# Replacements in an 82-Residue Minibinder against Ribonuclease VapC

## The covered surface

The binder covers a patch where greasy residues sit among charged ones. The target is ribonuclease VapC from Comamonadaceae, the toxin half of a toxin–antitoxin pair. Structures and outcomes alike come from computation: a model's confidence in each predicted interface decides every effect, and nothing has been measured in a laboratory.

Target sequence: MSVKYLLDTNTLIYAQKRQGQCLPRIAQHPSEGLVWSVVSLQELAFGMGKSAYPERMKAYLEALKHLYALLNFDGACAERAGQLRAQLALQGTPIGPYDLQIAATALVHGLTLVSRNTREFARVPGLLFEDWYE

Starting binder sequence: SFDPTSDEFERAAESRAERFAANPEALDEFLAEIERAPSVDLWIFGFQTLIFLGAGALKSGGPPKERWERATERLAAVLKSV

Predicted starting complex, target first:
């Protein structure tokens, strides 16, 4: 495997809604080259729980679980997230807590993060990222 | 050029999923078509079809989860072979 990508929560939402180029870009990669995070699963499950019509999202999440590896937020990720949070706080450039956890996961696993939120992720030292929306 | 975000693709996928709910054996033939001549467009169409089929199954309380899971795994294998 050459390069592996971690899809952020919004990229998964854009793909689900067929917005932008996220779904076509995902379809162009072998399934073992893409992963997602339990952090995103938690966010999507929250959105599904508030939905009046959750069935499409539930089917989507089940399909993602069968297609792509789902990464846990383990102790290594937690330690890296704490270090990153301190670093960004000292810089005066904090990012959202779920974005922080996803970035830390990408750093721990040496993954390129796929996100449209490039302005925030540009603040994260050492993080490789791409925007697949356009 | 193709547009996988078009409402036409979504409506066609939804219509096909409804037919598969009524005739599950047709799902196997649909997947065989994709496996025989894979493309990004066909994969996206298949993926959207399976999402609608899964959503319909969850709503109805109904069909064998294992059949939908196996169909999804077949579609995933298309990406690995391409």
């Amino acid at each position: 495997m050459s390069v592996k990508y971690l899809l952020d929560t919004n990229t998964l939402i854009y793909a689900q809604k067929r917005q932008g180029q996220c779904l076509p870009r995902i379809a162009q990669h072998p399934s073992e080259g893409l992963v997602w995070s339990v952090v995103s699963l938690q966010e999507l499950a929250f959105g599904m729980g508030k939905s009046a019509y959750p069935e499409r999202m539930k089917a989507y999440l089940e399909a993602l679980k069968h297609l792509y590896a789902l990464l846990n937020f383990d102790g290594a990720c937690a330690e890296r997230a704490g270090q990153l949070r301190a670093q960004l706080a000292l810089q005066g450039t904090p990012i959202g807590p779920y974005d922080l956890q996803i970035a830390a996961t990408a750093l721990v696993h040496g993954l390129t993060l796929v996100s449209r939120n490039t302005r925030e992720f540009a603040r994260v030292p050492g993080l490789l990222f791409e925007d697949w929306y356009e | 050029s193709f547009d996988p975000t078009s409402d036409e693709f979504e409506r066609a996928a939804e219509s096909r999923a409804e037919r598969f709910a009524a005739n599950p054996e047709a799902l196997d033939e649909f997947l065989a078509e994709i496996e025989r001549a894979p493309s990004v467009d066909l994969w996206i169409f298949g993926f959207q079809t399976l999402i609608f089929l899964g959503a319909g199954a969850l709503k109805s309380g109904g069909p064998p989860k294992e059949r939908w899971e196996r169909a999804t795994e077949r579609l995933a294998a298309v990406l690995k072979s391409v």

On the target, one helix contributes Glu55, Arg56, Ala59, Tyr60, Ala63, His66 and Leu67. Beside it lie Leu23, Pro24 and Ala27, with Arg18 at one edge and Ser31 at another.

The binder lays its helix 3 across the middle. Its Trp43, Ile44, Phe47 and Ile51 cover the greasy center, while Phe52 and Ala55 sit by target Glu55 and Arg56. In helix 1, binder Asp7 and Glu10 pair with target Arg18, and Glu10 also reaches Arg56. Helix 4 places Trp68, Glu69, Thr72 and Ala76 along target residues 62 to 67.

Each candidate below is compared with the incumbent, the best design so far.

## Glu73→Asp

Binder Glu73, in helix 4, only grazes target His66. Glu73→Asp, compared with the incumbent, is predicted to preserve affinity for the target. The incumbent stands. Asp73 forms a hydrogen bond with His66. The shorter side chain keeps the negative charge, which probably explains why so little changes.

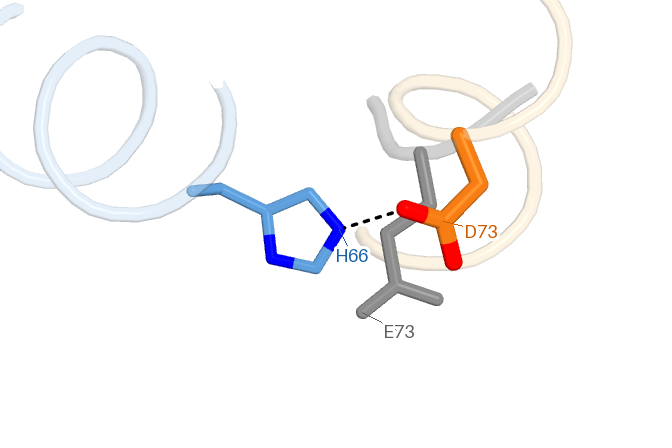
Close-up of Glu73→Asp beside target His66, with the old side chain gray, the new one orange and the target blue. The close-ups each come from a single predicted structure, whose polar contacts are dashed; only those that persist from model to model count as bonds in the text.

## Glu10→Ile + Phe52→Asp + Ala55→Tyr

Binder Glu10 forms salt bridges with target Arg18 and Arg56. Phe52 lies against Arg56, and Ala55 against Glu55 and Arg56. If the three replacements are applied together, predicted binding will go down sharply. The incumbent stands. The model finds no dependable placement for the new side chains, so their contacts cannot be read. Losing the negative charge of Glu10 opposite two arginines is a plausible cost, but the trio does not show which replacement does the harm.

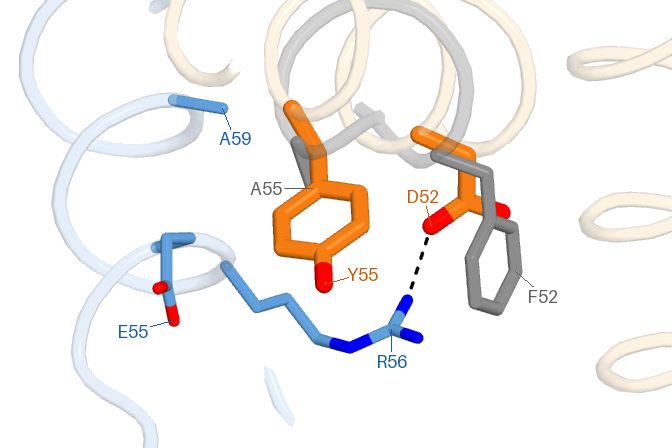
Close-up of Ala55→Tyr and Phe52→Asp near target Glu55, Arg56 and Ala59.

## Ile44→Val

Binder Ile44, in helix 3, rests on target Leu23, Pro24 and Ala27. Here Ile44→Val is examined, and modelled binding to the target is unaffected by it. The incumbent stands. Val44 keeps only the Leu23 contact, while binder Val40 now meets Pro24 and Phe47 meets Ala63. Valine is just slightly smaller and equally greasy, so neighbors can probably make up the difference.

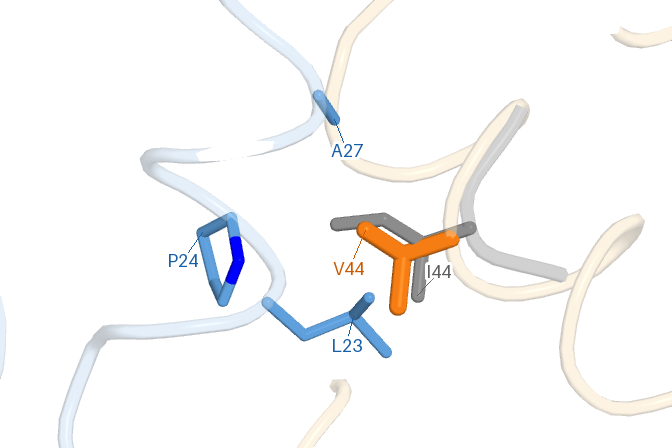
Close-up of Ile44→Val near target Leu23, Pro24 and Ala27.

## Pro4→Leu + Trp43→Ile + Leu79→Asn

Binder Pro4 lightly touches target Arg18, Trp43 covers Ala27 and Leu67, and Leu79 leans on Ala27. The combination, compared with the incumbent, is predicted to reduce affinity for the target. The incumbent stands. The modelled arrangement is too uncertain to give new contacts. Isoleucine offers less surface than tryptophan, which may contribute, but the three effects cannot be separated.

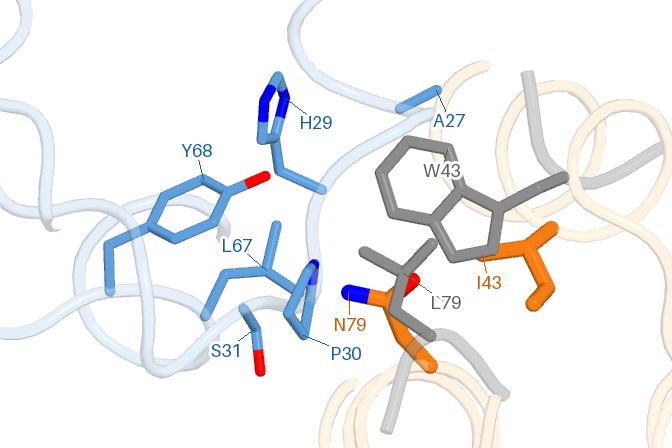
Close-up of Leu79→Asn and Trp43→Ile, with target Ala27, His29, Pro30, Ser31, Leu67 and Tyr68 drawn.

## Glu69→Ala

Binder Glu69, in helix 4, lies against target His66. If Glu69→Ala is applied to the binder, predicted binding will go up. The replacement is carried forward, and this candidate becomes the incumbent. Ala69 itself has little contact with His66, but binder Glu73 now hydrogen-bonds to that histidine. Elsewhere, Thr5 meets target Pro24, and the backbone of Ser81 hydrogen-bonds to Glu32. Perhaps the smaller side chain leaves Glu73 more room at His66.

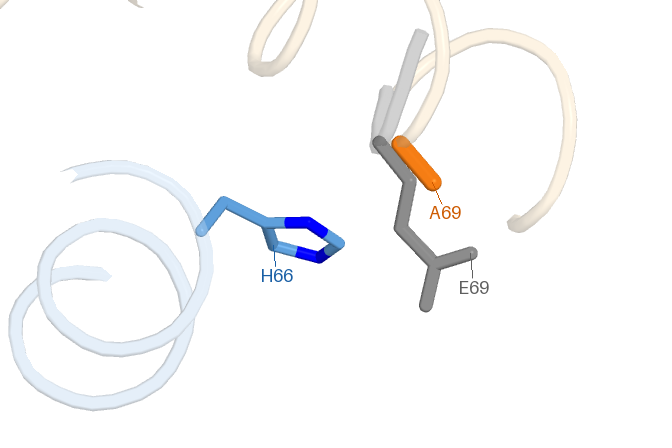
Close-up of Glu69→Ala beside target His66.

## Ile44→Phe + Ile51→Phe + Lys59→Arg

All three binder residues are in helix 3. Ile44 covers target Leu23, Pro24 and Ala27; Ile51 covers Ala59 and Tyr60; Lys59 rests on Glu55. Here the three replacements are examined together, and computed binding is greatly diminished by them. The incumbent stands. No trustworthy pose emerges. Phenylalanine is bulkier than isoleucine, so crowding is a reasonable suspicion, though the combination hides which position suffers.

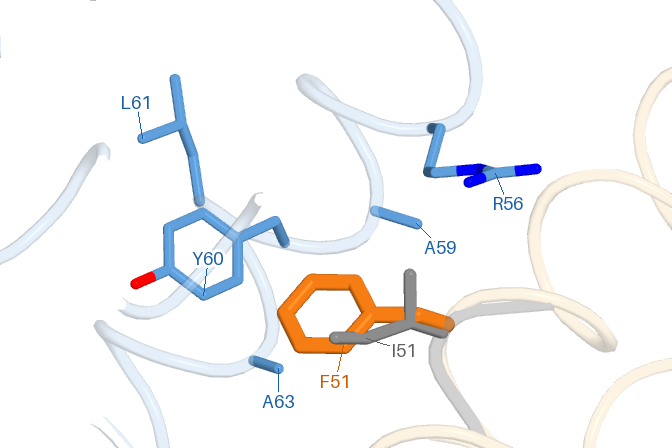
Close-up of Ile51→Phe, laid onto the earlier design's pose, near target Arg56, Ala59, Tyr60, Leu61 and Ala63.

## Ile44→Leu + Ala55→Arg + Glu73→Gln

Binder Ile44 covers target Leu23, Pro24 and Ala27, and Ala55 fits against Glu55 and Arg56. Glu73 both packs against His66 and hydrogen-bonds to it. This combination, compared with the incumbent, is predicted to reduce affinity for the target by a wide margin. The incumbent stands. The new contacts cannot be resolved. Arginine at 55 brings bulk and a positive charge close to target Arg56, a likely difficulty, but the other two replacements may share the blame.

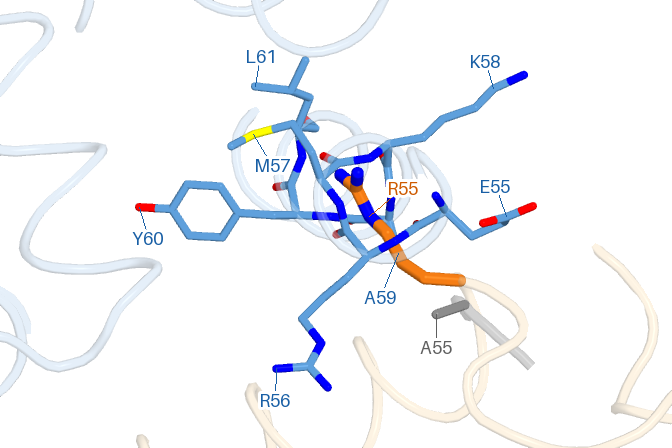
Close-up of Ala55→Arg, laid onto the earlier design's pose, with target residues Glu55 to Leu61 drawn.

## Lys59→Ala

Binder Lys59, in helix 3, rests against target Glu55. If Lys59→Ala is applied to the binder, predicted binding will stay flat. The incumbent stands. Ala59 keeps only a slight touch on Glu55. The model shows no salt bridge from the lysine, so its charge probably adds little here.

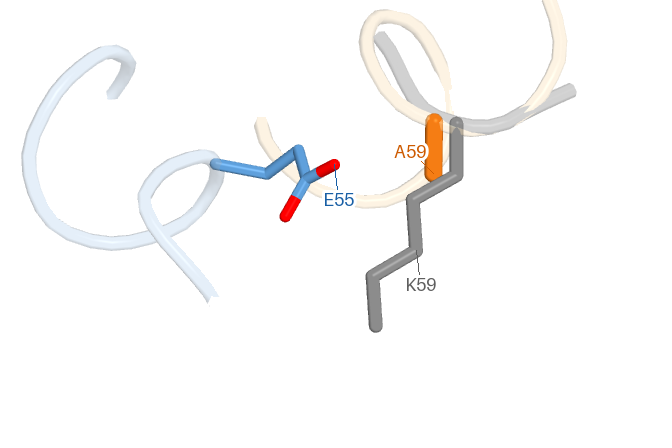
Close-up of Lys59→Ala beside target Glu55.

## Thr72→His

Binder Thr72, in helix 4, fits against target Ala63 and His66. Here Thr72→His is examined, and expected binding to the target is strongly diminished by it. The incumbent stands. The model gives no clear position for the new side chain. Histidine is considerably larger than threonine, so a lack of space beside Ala63 and His66 is the likeliest reason.

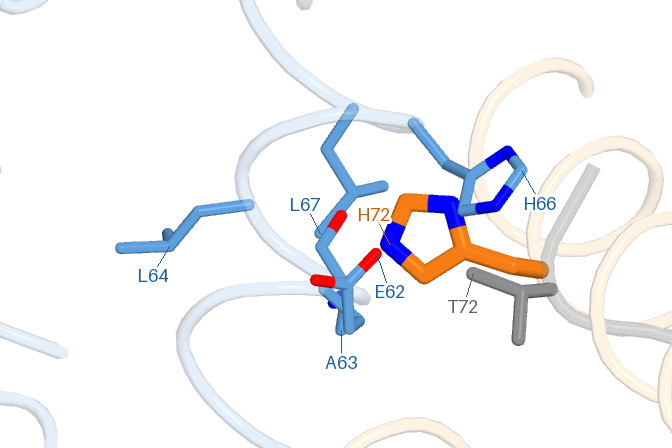
Close-up of Thr72→His, laid onto the earlier design's pose, near target Glu62, Ala63, Leu64, His66 and Leu67.

## Lys80→Glu

Binder Lys80, in the closing loop, brushes target Ser31 and Glu32. Lys80→Glu, compared with the incumbent, is predicted to reduce affinity for the target. The incumbent stands. Glu80 hydrogen-bonds to Ser31 but sits near Glu32, which is also negative. Thr72 gains contact with Leu67, and Leu79 with Ser31, while Thr5, Ser6 and Asp7 all lose their bonds to Arg18. Repulsion between like charges may explain part of the loss.

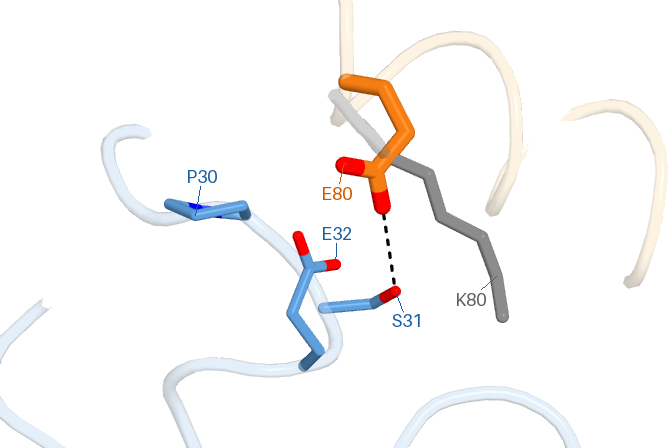
Close-up of Lys80→Glu near target Pro30, Ser31 and Glu32.

## Trp43→Asn

Binder Trp43, in helix 3, covers target Ala27 and Leu67. If Trp43→Asn is applied to the binder, predicted binding will go down. The incumbent stands. Asn43 scarcely meets Ala27. Binder Leu50 picks up Ala63 and Leu67, and Ala76 picks up His66, but Thr5 leaves Pro24, and Ser6 and Gln48 leave Arg18. A small polar side chain is probably a poor substitute for a broad aromatic one against greasy neighbors.

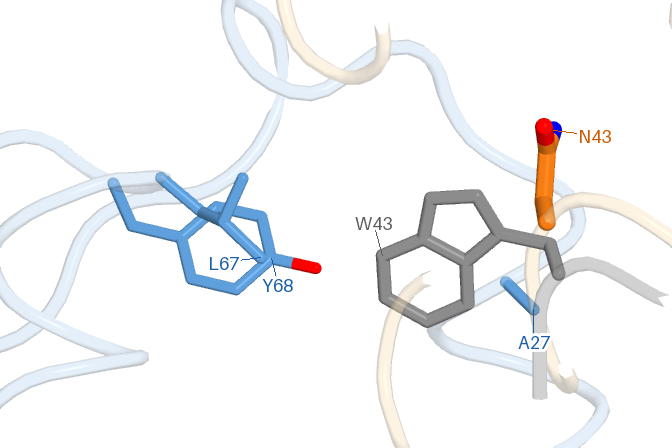
Close-up of Trp43→Asn near target Ala27, Leu67 and Tyr68.

## Leu79→Asn

Binder Leu79, in the closing loop, makes only marginal contact with target residues Ala27 and His29 to Glu32. Here Leu79→Asn is examined, and modelled binding to the target is enhanced by it. The replacement is carried forward alongside Ala69, forming the new incumbent. Asn79 has no lasting contact of its own. At the far edge, the backbone of Pro4 takes over hydrogen bonding to Arg18 from Thr5 and Ser6, Phe9 covers Arg18, and Glu14 forms a salt bridge with Arg56; Thr5 leaves Pro24. Asparagine may simply suit an exposed loop better than leucine, though the contacts do not settle it.

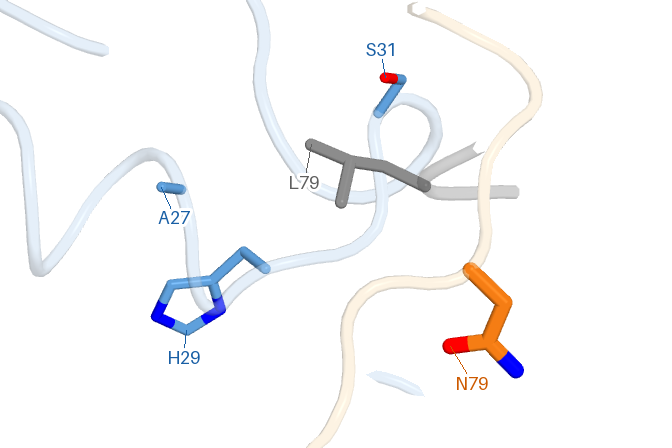
Close-up of Leu79→Asn near target Ala27, His29 and Ser31.

## Trp43→Arg + Ala69→Leu + Lys80→Gln

Binder Trp43 covers target Ala27 and Leu67, and Ala69 touches His66. Lys80 now packs against Ala27 and hydrogen-bonds to the backbone of His29. The combination, compared with the incumbent, is predicted to reduce affinity for the target heavily. The incumbent stands. Arg43 hydrogen-bonds to the backbone of Ala27, while Leu69 and Gln80 make only faint contacts. Glu10 gains packing on Arg18 and Trp68 on Ala59, but Glu14 loses Arg56, Val40 loses Gln28, and Ala76 loses its backbone bond to Ser31. Losing the aromatic surface at 43 probably matters, but the shares remain unknown.

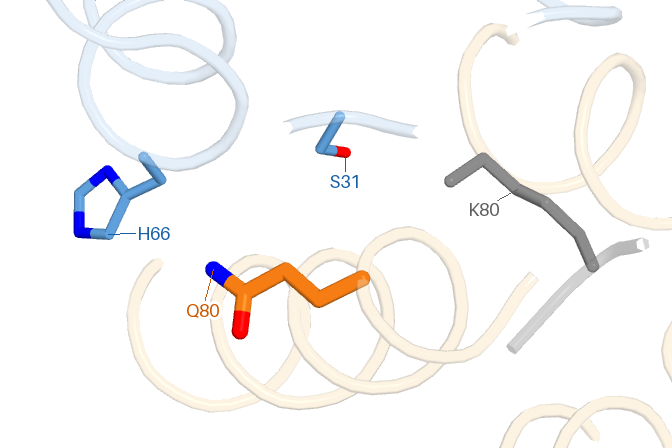
Close-up of Lys80→Gln, with the old binder laid onto the new pose, near target Ser31 and His66.

## Lys59→Ala, on the revised incumbent

Binder Lys59 again rests on target Glu55. If Lys59→Ala is applied to the binder, predicted binding will stay flat. The incumbent stands. Ala59 still packs against Glu55, which suggests that the lysine's length and charge are dispensable in this background too.

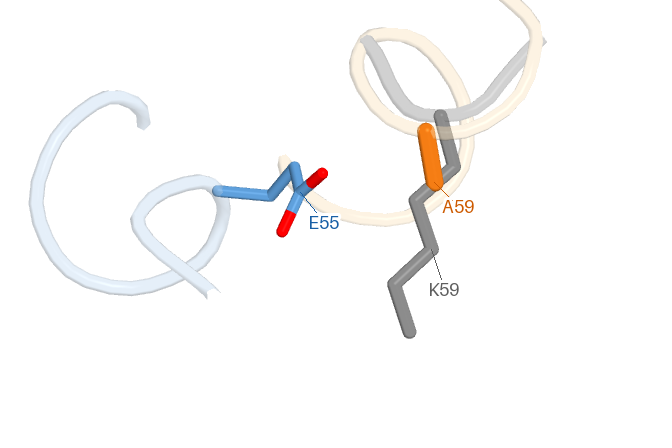
Close-up of Lys59→Ala beside target Glu55 in the revised design.

## Ser60→Ala + Lys65→Ser + Glu73→Asp

Binder Ser60, at the end of helix 3, and Lys65, in the following loop, have no steady contact with the target. Glu73 packs against target His66 and hydrogen-bonds to it. Here the three replacements are examined together, and computed binding is enhanced by them. All three are carried forward into a new incumbent. Ala60 and Ser65 remain clear of the target, and Asp73 keeps the hydrogen bond but not the packing. The contacts do not explain the gain, and it cannot be assigned to any one replacement.

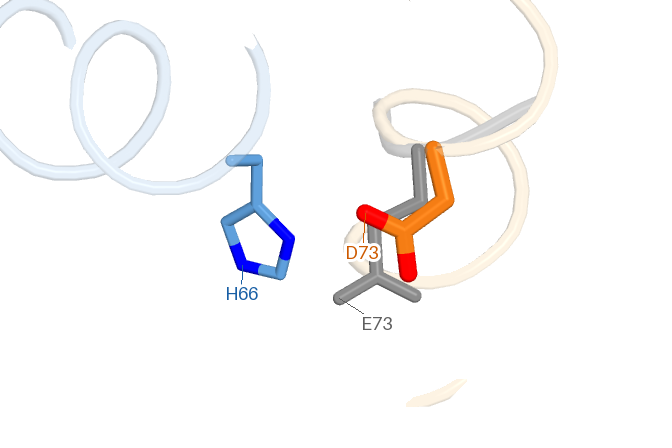
Close-up of Glu73→Asp beside target His66.

## Ala76→Gln

Binder Ala76, in helix 4, packs on target Leu67, and its backbone hydrogen-bonds to Ser31. Ala76→Gln, compared with the incumbent, is predicted to reduce affinity for the target. The incumbent stands. Gln76 still hydrogen-bonds to Ser31 and packs on both Ser31 and Leu67, and Lys80 gains a salt bridge with Glu32. However, Trp43 loses Leu67. The larger side chain may be crowding the tryptophan.

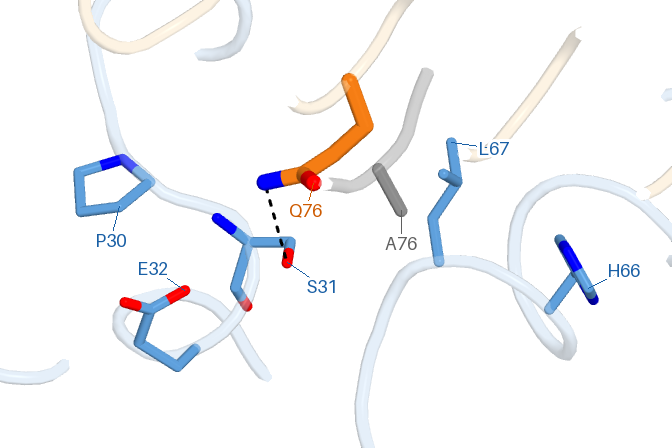
Close-up of Ala76→Gln near target Pro30, Ser31, Glu32, His66 and Leu67.

## Ile51→Phe

Binder Ile51, in helix 3, packs on target Ala59 and Tyr60. If Ile51→Phe is applied to the binder, predicted binding will go down sharply. The incumbent stands. Phe51 meets Arg56 and Tyr60 but gives up Ala59. Glu10 gains packing on Arg18, while Gln48 loses its hydrogen bond to Arg18, Phe52 its contact with Arg56, and Leu58 its contact with Glu55. The bulkier ring probably disturbs the packing around it.

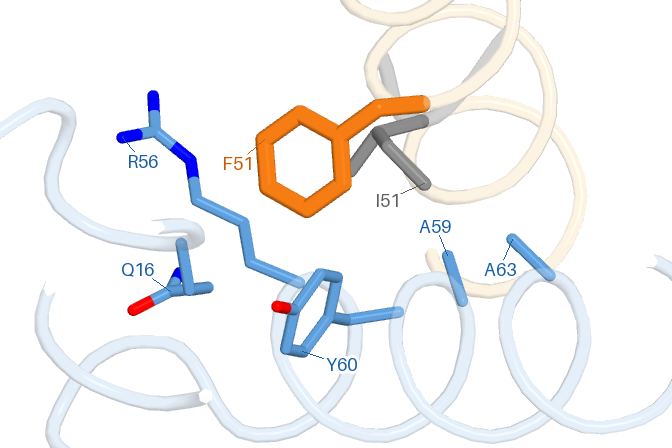
Close-up of Ile51→Phe near target Gln16, Arg56, Ala59, Tyr60 and Ala63.

## Lys80→Gln

Binder Lys80 packs on target Ala27 and hydrogen-bonds to the backbone of Ala27 and His29. Here Lys80→Gln is examined, and expected binding to the target is unaffected by it. The incumbent stands. Gln80 hydrogen-bonds to Glu32 instead. One polar contact probably stands in for another, without adding a negative charge.

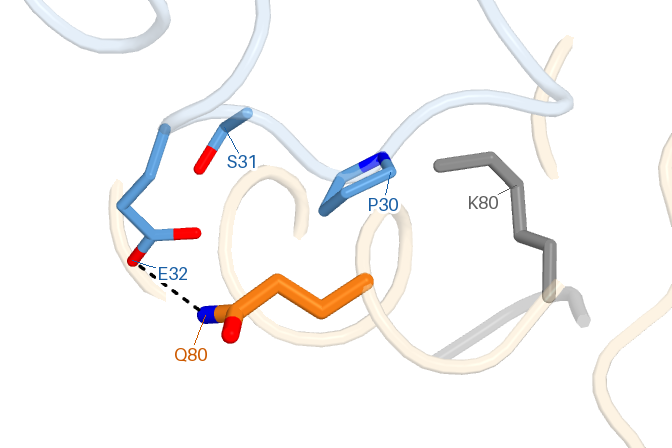
Close-up of Lys80→Gln, with the old binder laid onto the new pose, near target Pro30, Ser31 and Glu32.

## The final design

The best design overall carries Glu69→Ala, Leu79→Asn, Ser60→Ala, Lys65→Ser and Glu73→Asp. It is predicted to bind far better than the starting design.

Final binder sequence: SFDPTSDEFERAAESRAERFAANPEALDEFLAEIERAPSVDLWIFGFQTLIFLGAGALKAGGPPSERWARATDRLAAVNKSV

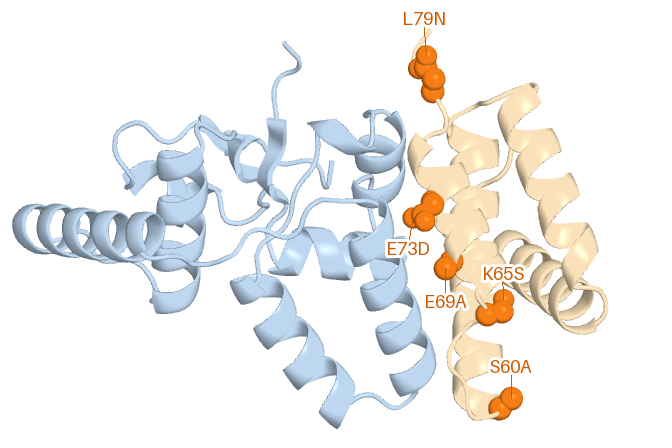
The whole final complex, target pale blue and binder pale orange, with side chains that differ from the start as orange spheres.

## What this target wants from a binder

The predictions favor a greasy, closely fitted helix 3. Position 43 calls for tryptophan: asparagine weakens predicted binding alone, and isoleucine and arginine appear only in losing combinations. Position 51 wants isoleucine rather than the bulkier phenylalanine. Position 44 accepts valine; leucine and phenylalanine remain unresolved because they were tried only in groups.

Small side chains are favored where helix 4 runs close to the target. Threonine at 72 and alanine at 76 both outperform larger polar replacements, and alanine at 69 outperforms glutamate. Alanine at 55 probably belongs with them, although tyrosine and arginine there were tested only alongside other changes.

Charge matters at the edges. Acidic residues at 10 and 14 suit target Arg18 and Arg56, though position 10 was changed only within a losing group and position 14 never. At 73, aspartate keeps a hydrogen bond to target His66 and is at least tolerated. Near target Glu32, position 80 accepts lysine or glutamine, while glutamate is disfavored. Lysine at 59 can become alanine at no predicted cost, and asparagine is favored over leucine at 79 when changed alone.

The predictions therefore advise against bulk in the tight helical contacts, polar substitutes for Trp43, and negative charge beside target Glu32.